A helical minibinder for the chaperone Tir

The target was the molecular chaperone Tir from Chlamydiia, or possibly one domain of it: MIPLAQFCKQLSLDLGLEEPLKEETPGVFNLAVEEDMIIKISTVGEGVSFYAFLCECPKENVELFLTDIMDANLYGYITRNAVLGLSEDGNQLTLSHTIDYNIDYKTFNELLQDFYNVAIFWREQTLNNLNVNRQ

The starting design was a minibinder of 90 residues: SMEEQLDRTSEVIDKNIDKLDEYVEEGGLTEEEIKELEELKKLREEFYRRREEIGDPDDEELIEFLEKLLEKLLAFVAEVLVRLQAEAKQ

The site centred on a helical stretch of the target, where nonpolar Leu66, Ile69 and Met70 lay among Thr67 and the acidic Glu63, Asp68 and Asp71. A neighbouring target strand added Val83 and Leu86. The binder met this surface with its first and third helices. Each round mutated the best design so far, called the parent. All structures and outcomes here came from computation, and no affinity was measured.

Round 1 introduced T9L+L81I. The binder's Thr9, in the first helix, had hydrogen-bonded to target Thr67, and its Leu81, in the third, had rested on target Val83. Predicted binding was much weaker, and the variant could not be placed reliably. Leucine cannot replace a hydroxyl's hydrogen bond, and isoleucine branches closer to the backbone than leucine, so either mutation could have been responsible.

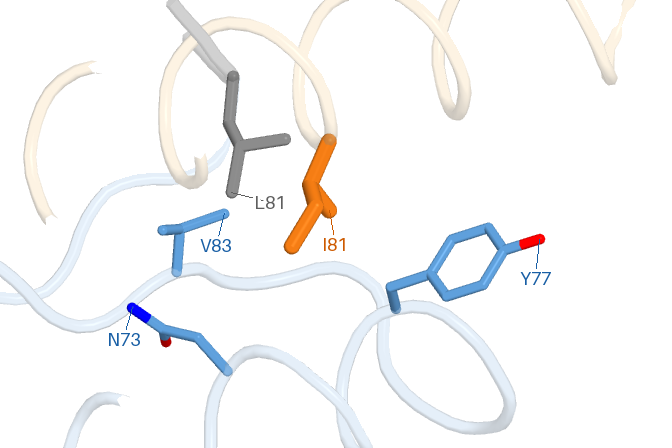
L81I is shown near target Asn73, Tyr77 and Val83, with the old side chain gray, the new one orange and the target's residues blue. The close-ups each come from a single predicted structure, whose polar contacts are dashed; the text follows the consensus of the predictions, so the two can differ.

Round 2 made L70V in the third helix, where the leucine had nestled against target Glu63, Leu66 and Met70. This greatly weakened predicted binding and left no dependable model of the complex. Valine was probably too short to fill the same space, and it also suits helices less well.

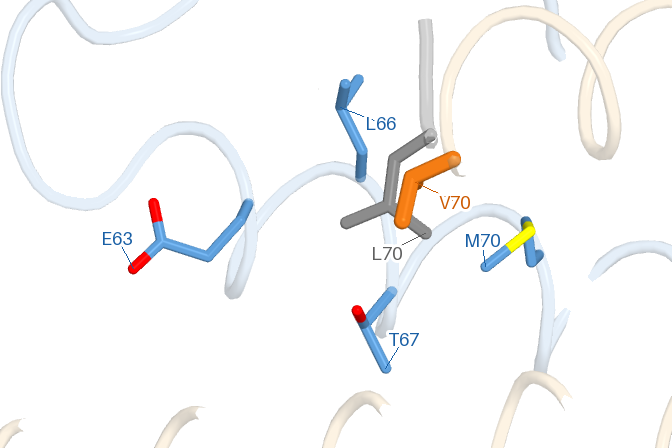
L70V is shown with target Glu63, Leu66, Thr67 and Met70.

In round 3, R8F+V82L replaced an arginine that formed salt bridges with target Asp68 and Asp71 and a valine that touched target Val83. The pair was predicted to bind far more weakly, in an uncertain orientation. Loss of the charge pairing was a plausible cause, although V82L may have contributed.

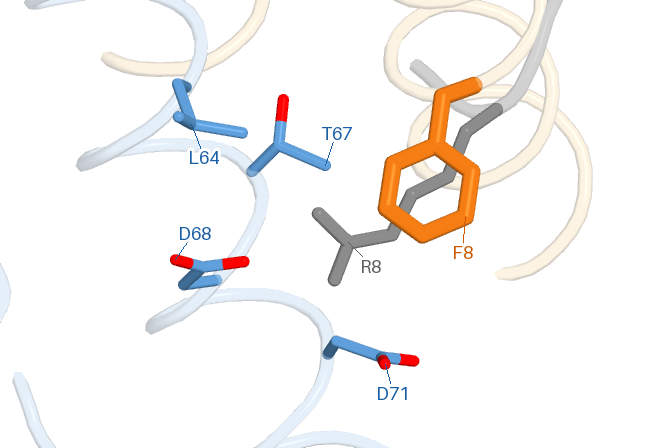
R8F is overlaid on the parent's pose near target Asp68 and Asp71.

Round 4 combined L70K+L74Y. Both binder leucines had touched target Met70, and the second also reached target Ile69 and Leu86. Predicted binding was weaker. No trustworthy arrangement emerged, but a charge and a bulky phenol may each have been hard to accommodate on this largely nonpolar patch.

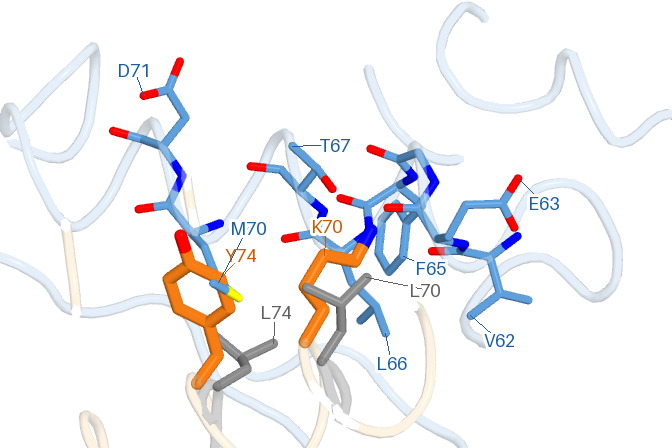
L70K+L74Y is overlaid on the parent's pose near target Glu63, Leu66 and Met70.

Round 5 made E71Q, at a third-helix glutamate that only grazed target Leu66 and Leu86. Predicted binding became much stronger, and the variant took over as parent. The glutamine settled against both leucines. Its neutral amide is about the size of a carboxylate but costs less to withdraw from water, which probably helped beside nonpolar residues on an acidic target surface.

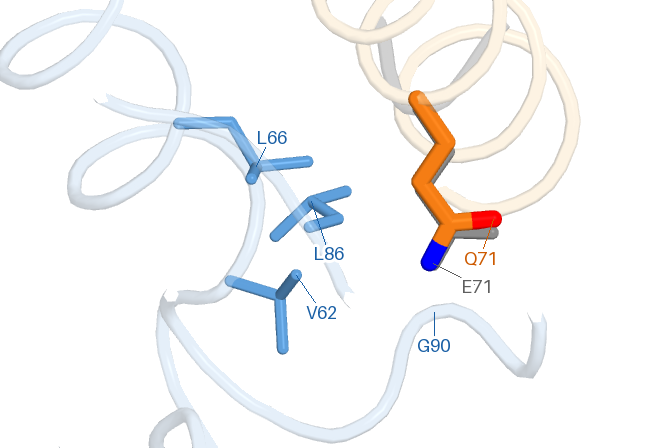
E71Q is shown with target Val62, Leu66, Leu86 and Gly90.

Round 6 tested L70N+K89W, changing the leucine on target Glu63, Leu66 and Met70 and a lysine in the binder's tail that lay against target Tyr101. Predicted binding fell far below that of the new parent, and the binder's placement was unresolved. A short polar residue probably made a poor substitute for leucine, though the tryptophan's effect could not be separated.

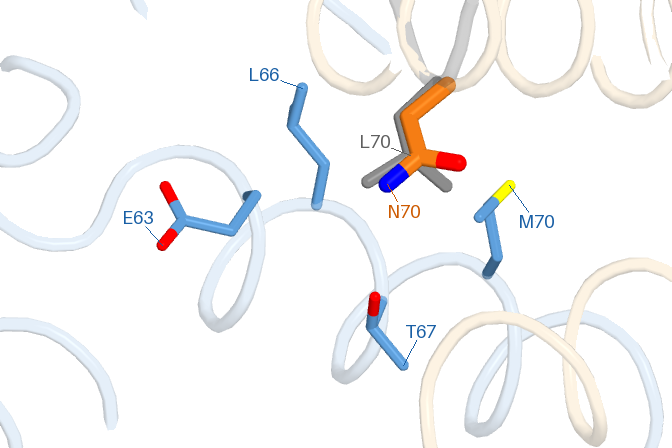
L70N is shown with target Glu63, Leu66, Thr67 and Met70.

In round 7 the mutations were I13S+L74F. Binder Ile13 had no consistent contact with the target, whereas binder Leu74 sat on target Ile69, Met70 and Leu86. The result was much weaker predicted binding. Phenylalanine kept those partners and added target Leu84 and Gly85, while serine just brushed target Met70. The ring may have crowded the site, and serine may have loosened the binder's own packing.

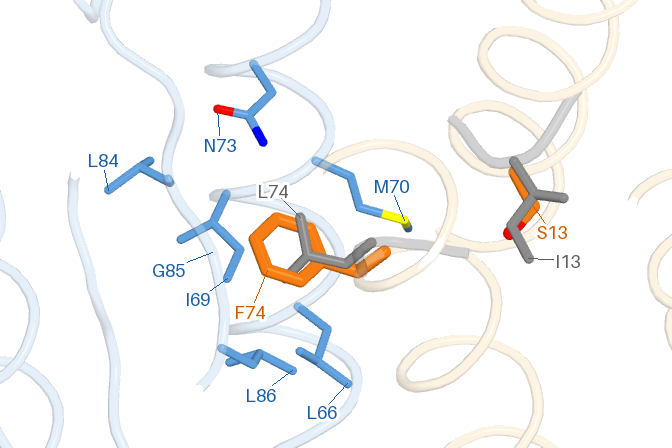
I13S+L74F is shown with target Ile69, Met70, Leu84, Gly85 and Leu86.

Round 8 brought V12E+Q85M. Binder Val12 had lain against target Thr67, Met70 and Asp71, and binder Gln85 had hydrogen-bonded to the backbone of target Asn81 and Thr98. Binding was predicted to be much weaker, with no reliable geometry to inspect. An acid near target Asp71 and the loss of the amide's hydrogen bonds were both possible causes.

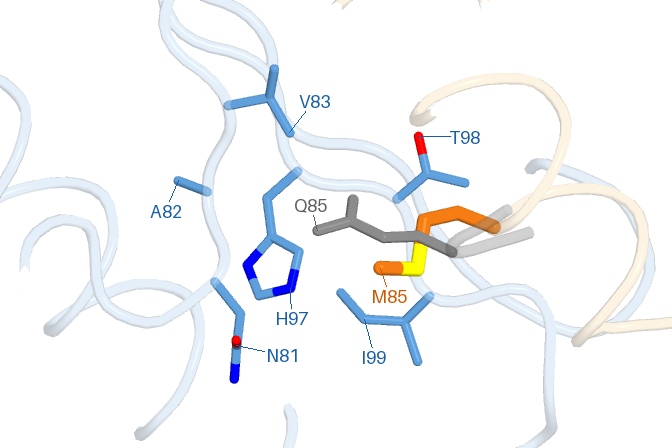
Q85M is overlaid on the parent's pose near target Asn81, Val83 and Thr98.

Round 9 applied R8Y to the arginine paired with target Asp68 and Asp71. Predicted binding weakened. Tyrosine lay against target Leu64 and Thr67 and hydrogen-bonded to Asp68, while binder Glu67 lost its packing against target Glu63. A neutral hydroxyl apparently made up only part of what the salt bridges had supplied.

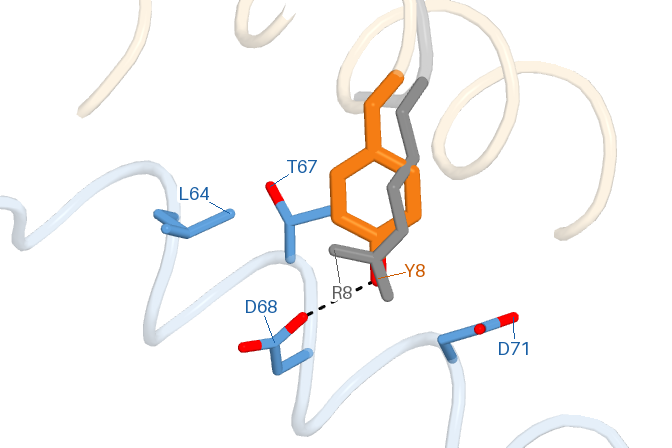
R8Y is shown with target Leu64, Thr67, Asp68 and Asp71.

Round 10 returned, with L70M, to the leucine on target Glu63, Leu66 and Met70. The variant had weaker predicted binding, even though methionine kept these neighbours and also reached target Thr67. The contacts did not explain the loss; possibly the flexible chain fitted less snugly than branched leucine.

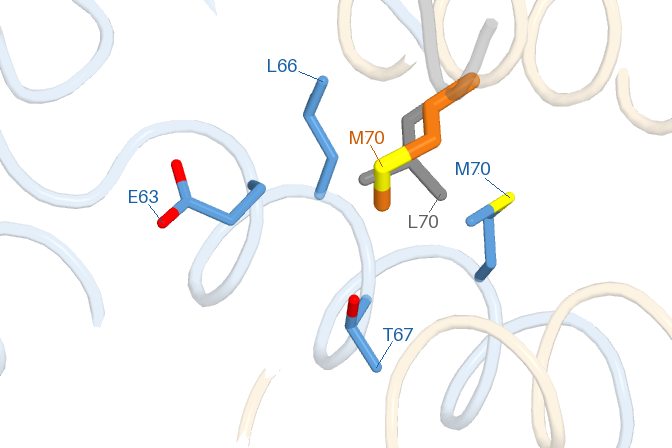
L70M is shown with target Glu63, Leu66, Thr67 and Met70.

Round 11 tried R8F alone, again replacing the partner of target Asp68 and Asp71. Predicted binding was far weaker. The ring touched only target Thr67 and engaged neither aspartate. Set beside the milder loss with tyrosine, this suggested that the position did best with a positive charge, and better with a hydrogen-bond donor than with a bare ring.

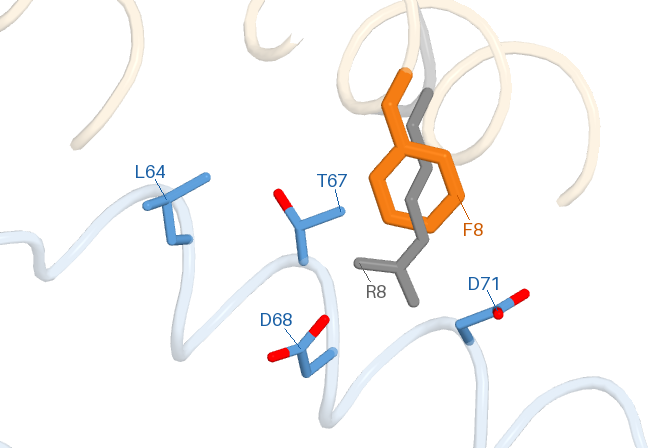
R8F is shown with target Leu64, Thr67, Asp68 and Asp71.

In round 12, L66F+E67L altered adjacent third-helix residues. The leucine had touched target Glu63, and the glutamate had touched target Val62 and Glu63, bringing like charges close. Predicted binding dropped sharply. Phenylalanine stayed on target Glu63, the new leucine kept only target Val62, and binder Thr9 gained packing against target Thr67. Any relief of repulsion was apparently outweighed, for reasons the contacts left unclear.

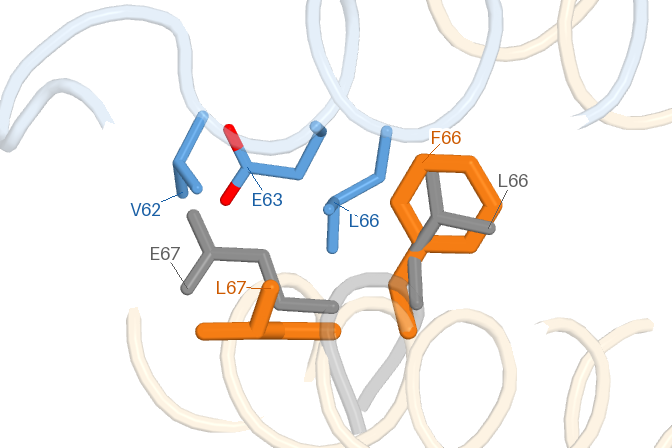
L66F+E67L is shown with target Val62, Glu63 and Leu66.

Round 13 isolated L74F, at the leucine on target Ile69, Met70 and Leu86. Binding was predicted to be weaker. The ring again extended to target Leu84 and Gly85; binder Lys15 gained a salt bridge to target Asp71, and binder Glu67 no longer packed against target Glu63. The extra bulk may have disturbed the fit. The larger loss in round 7 implied that I13S had carried a cost of its own.

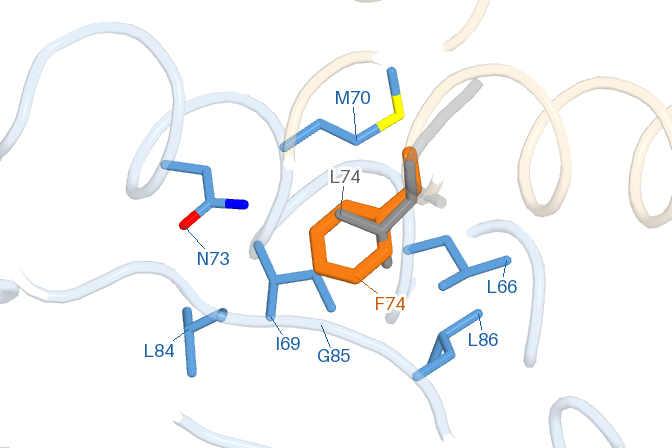
L74F is shown with target Ile69, Met70, Leu84, Gly85 and Leu86.

Round 14 made V12K, at the first-helix valine on target Thr67, Met70 and Asp71. It gave much weaker predicted binding. The binder shifted, and the lysine formed a salt bridge with target Glu63, while binder Arg8 lost target Asp68 and Asp71 and binder Thr9 lost its hydrogen bond to target Thr67. The valine's niche probably had no room for a long, charged side chain.

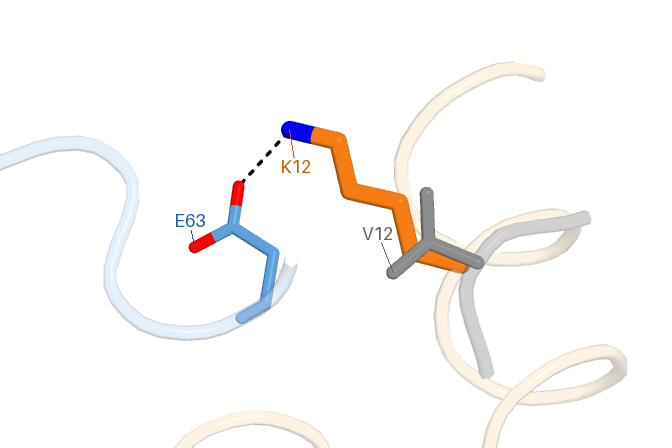
V12K is shown near target Glu63, with the parent overlaid on the variant's pose.

Round 15 paired V12Y+Q85M, replacing that same valine and the glutamine bonded to the backbone of target Asn81 and Thr98. Predicted binding was again far weaker, and the complex could not be modelled with confidence. Crowding at binder position 12 would fit all three substitutions tried there, but Q85M was never tested alone.

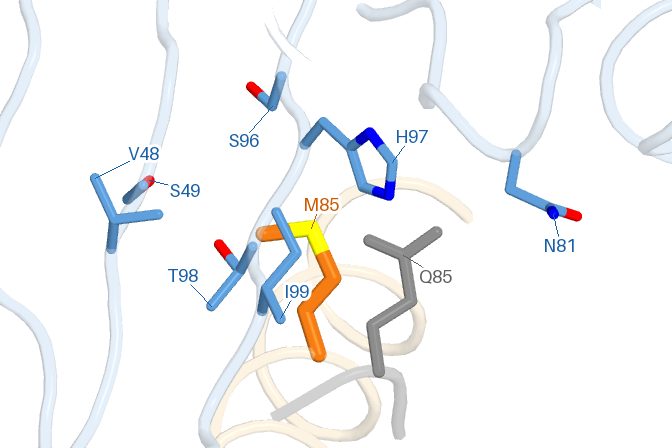
Q85M is overlaid on the parent's pose near target Asn81, Ser96 and Thr98.

Round 16 introduced M2K+Q85K. Binder Met2 had only skimmed target Glu63, and binder Gln85 had bonded to the backbone of target Asn81 and Thr98. Predicted binding was stronger, and both mutations joined E71Q in the parent. Binder Lys2 formed a salt bridge with target Glu63, and binder Lys85 lay on target Val83. Nearby, binder Ala86 gained packing on target Thr98 and a backbone-to-backbone hydrogen bond with target Asp100, while binder Gln90 hydrogen-bonded to target Asn81. Better charge matching and a more closely engaged tail may both have helped; neither mutation could be credited alone.

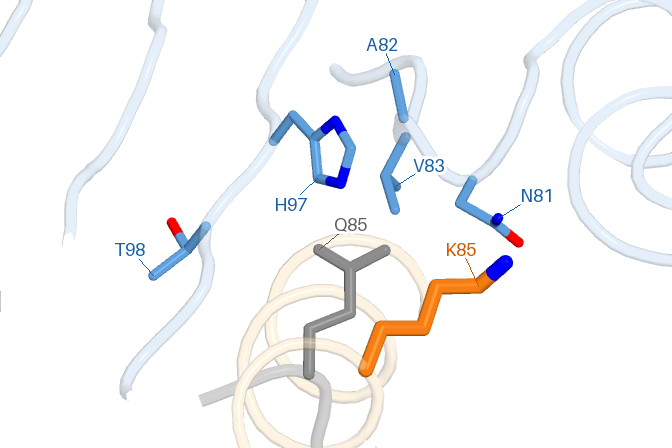
Q85K is shown with target Asn81, Val83 and Thr98.

Round 17 made N16H, at a first-helix asparagine touching target Met70. Predicted binding was essentially unchanged, so the parent was retained. Histidine hydrogen-bonded to the backbone of target Met70 and lay against that residue and the target's Asn73 and Leu74. The added contacts may only have repaid the cost of burying a larger polar group.

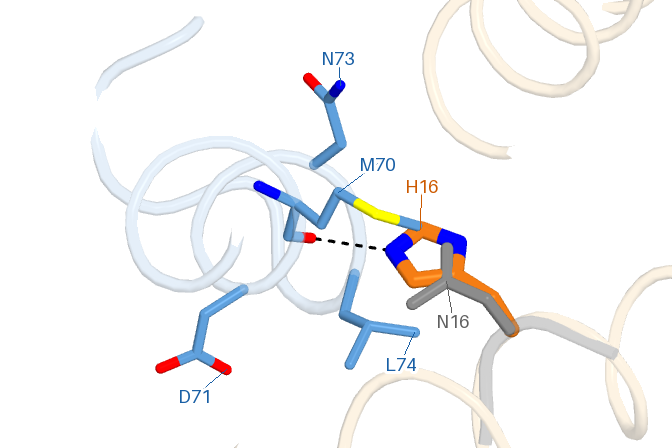
N16H is shown with target Met70, Asp71, Asn73 and Leu74.

In round 18, A75M replaced a third-helix alanine that had no lasting contact with the target. Predicted binding strengthened, and the mutation was carried into the parent. Methionine reached target Leu86, probably extending the nonpolar contact that binder Gln71 and Leu74 already made there.

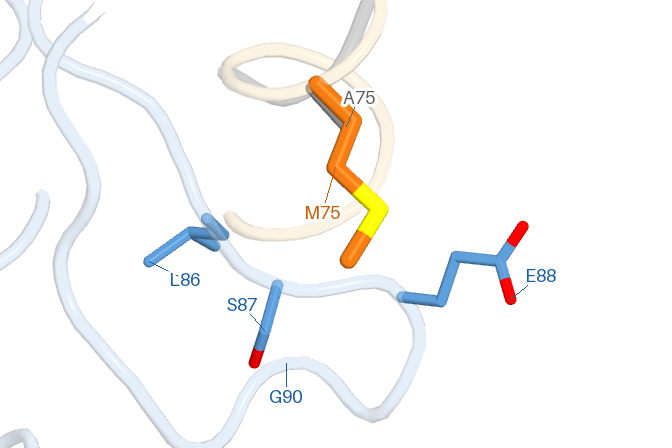
A75M is shown with target Leu86, Ser87, Glu88 and Gly90.

Round 19 tested A86D. The alanine had rested on target Thr98 and Asp100 and shared a backbone hydrogen bond with the latter. Predicted binding was weaker. The aspartate made only glancing contact with target Val44, Thr98 and Asp100, and the hydrogen bond was gone. Binder Glu87 no longer lay near target Asp100, while binder Asn16 gained contact with target Leu74. Repulsion between the aspartates probably pushed this end of the helix away.

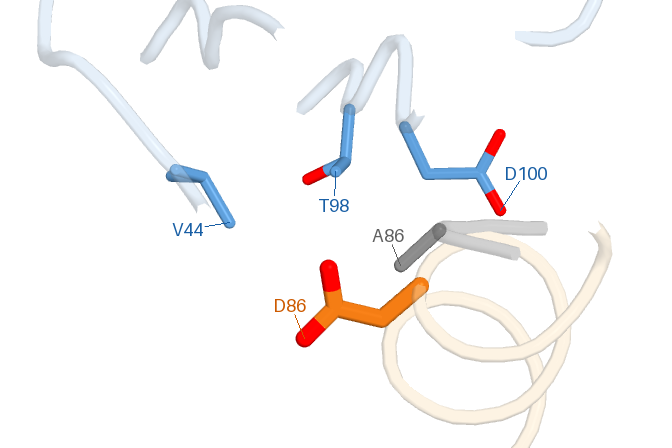
A86D is shown near target Val44, Thr98 and Asp100, with the parent overlaid on the variant's pose.

The best design was that of round 18, carrying M2K+E71Q+A75M+Q85K. Its interface was modelled with confidence, and its predicted binding was much stronger than that of the start. Its sequence was: SKEEQLDRTSEVIDKNIDKLDEYVEEGGLTEEEIKELEELKKLREEFYRRREEIGDPDDEELIEFLEKLLQKLLMFVAEVLVRLKAEAKQ

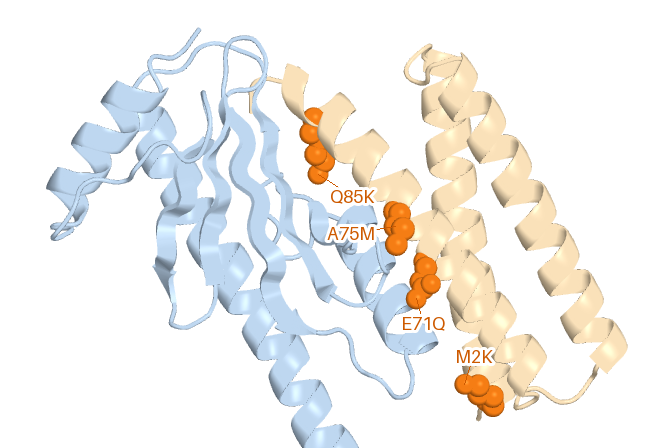
The whole final complex is shown with the target pale blue, the binder pale orange and the side chains that differ from the start as orange spheres.

At the centre of this site, the predictions favored closely fitted aliphatic side chains: binder Val12, Leu70 and Leu74 around target Met70. Every variant that altered one of them had weaker predicted binding, even when it touched more of the target. Beside them, the predictions favored arginine at binder position 8, facing target Asp68 and Asp71. Binder Thr9 on target Thr67, and binder Leu81 and Val82 on target Val83, also stayed, although they were tested only in paired mutations.

Toward the edges, the predictions favored neutral glutamine at binder position 71 and methionine at 75, both against target Leu86. They also favored lysines at binder positions 2 and 85, taken together, which in the final model met target Glu63 and Asn81 respectively, and a small, uncharged alanine at binder position 86, whose backbone bonded to target Asp100. They argued against acids at binder positions 71 and 86, aromatic rings in place of the binder's Arg8, and any change of size or polarity in its three central side chains.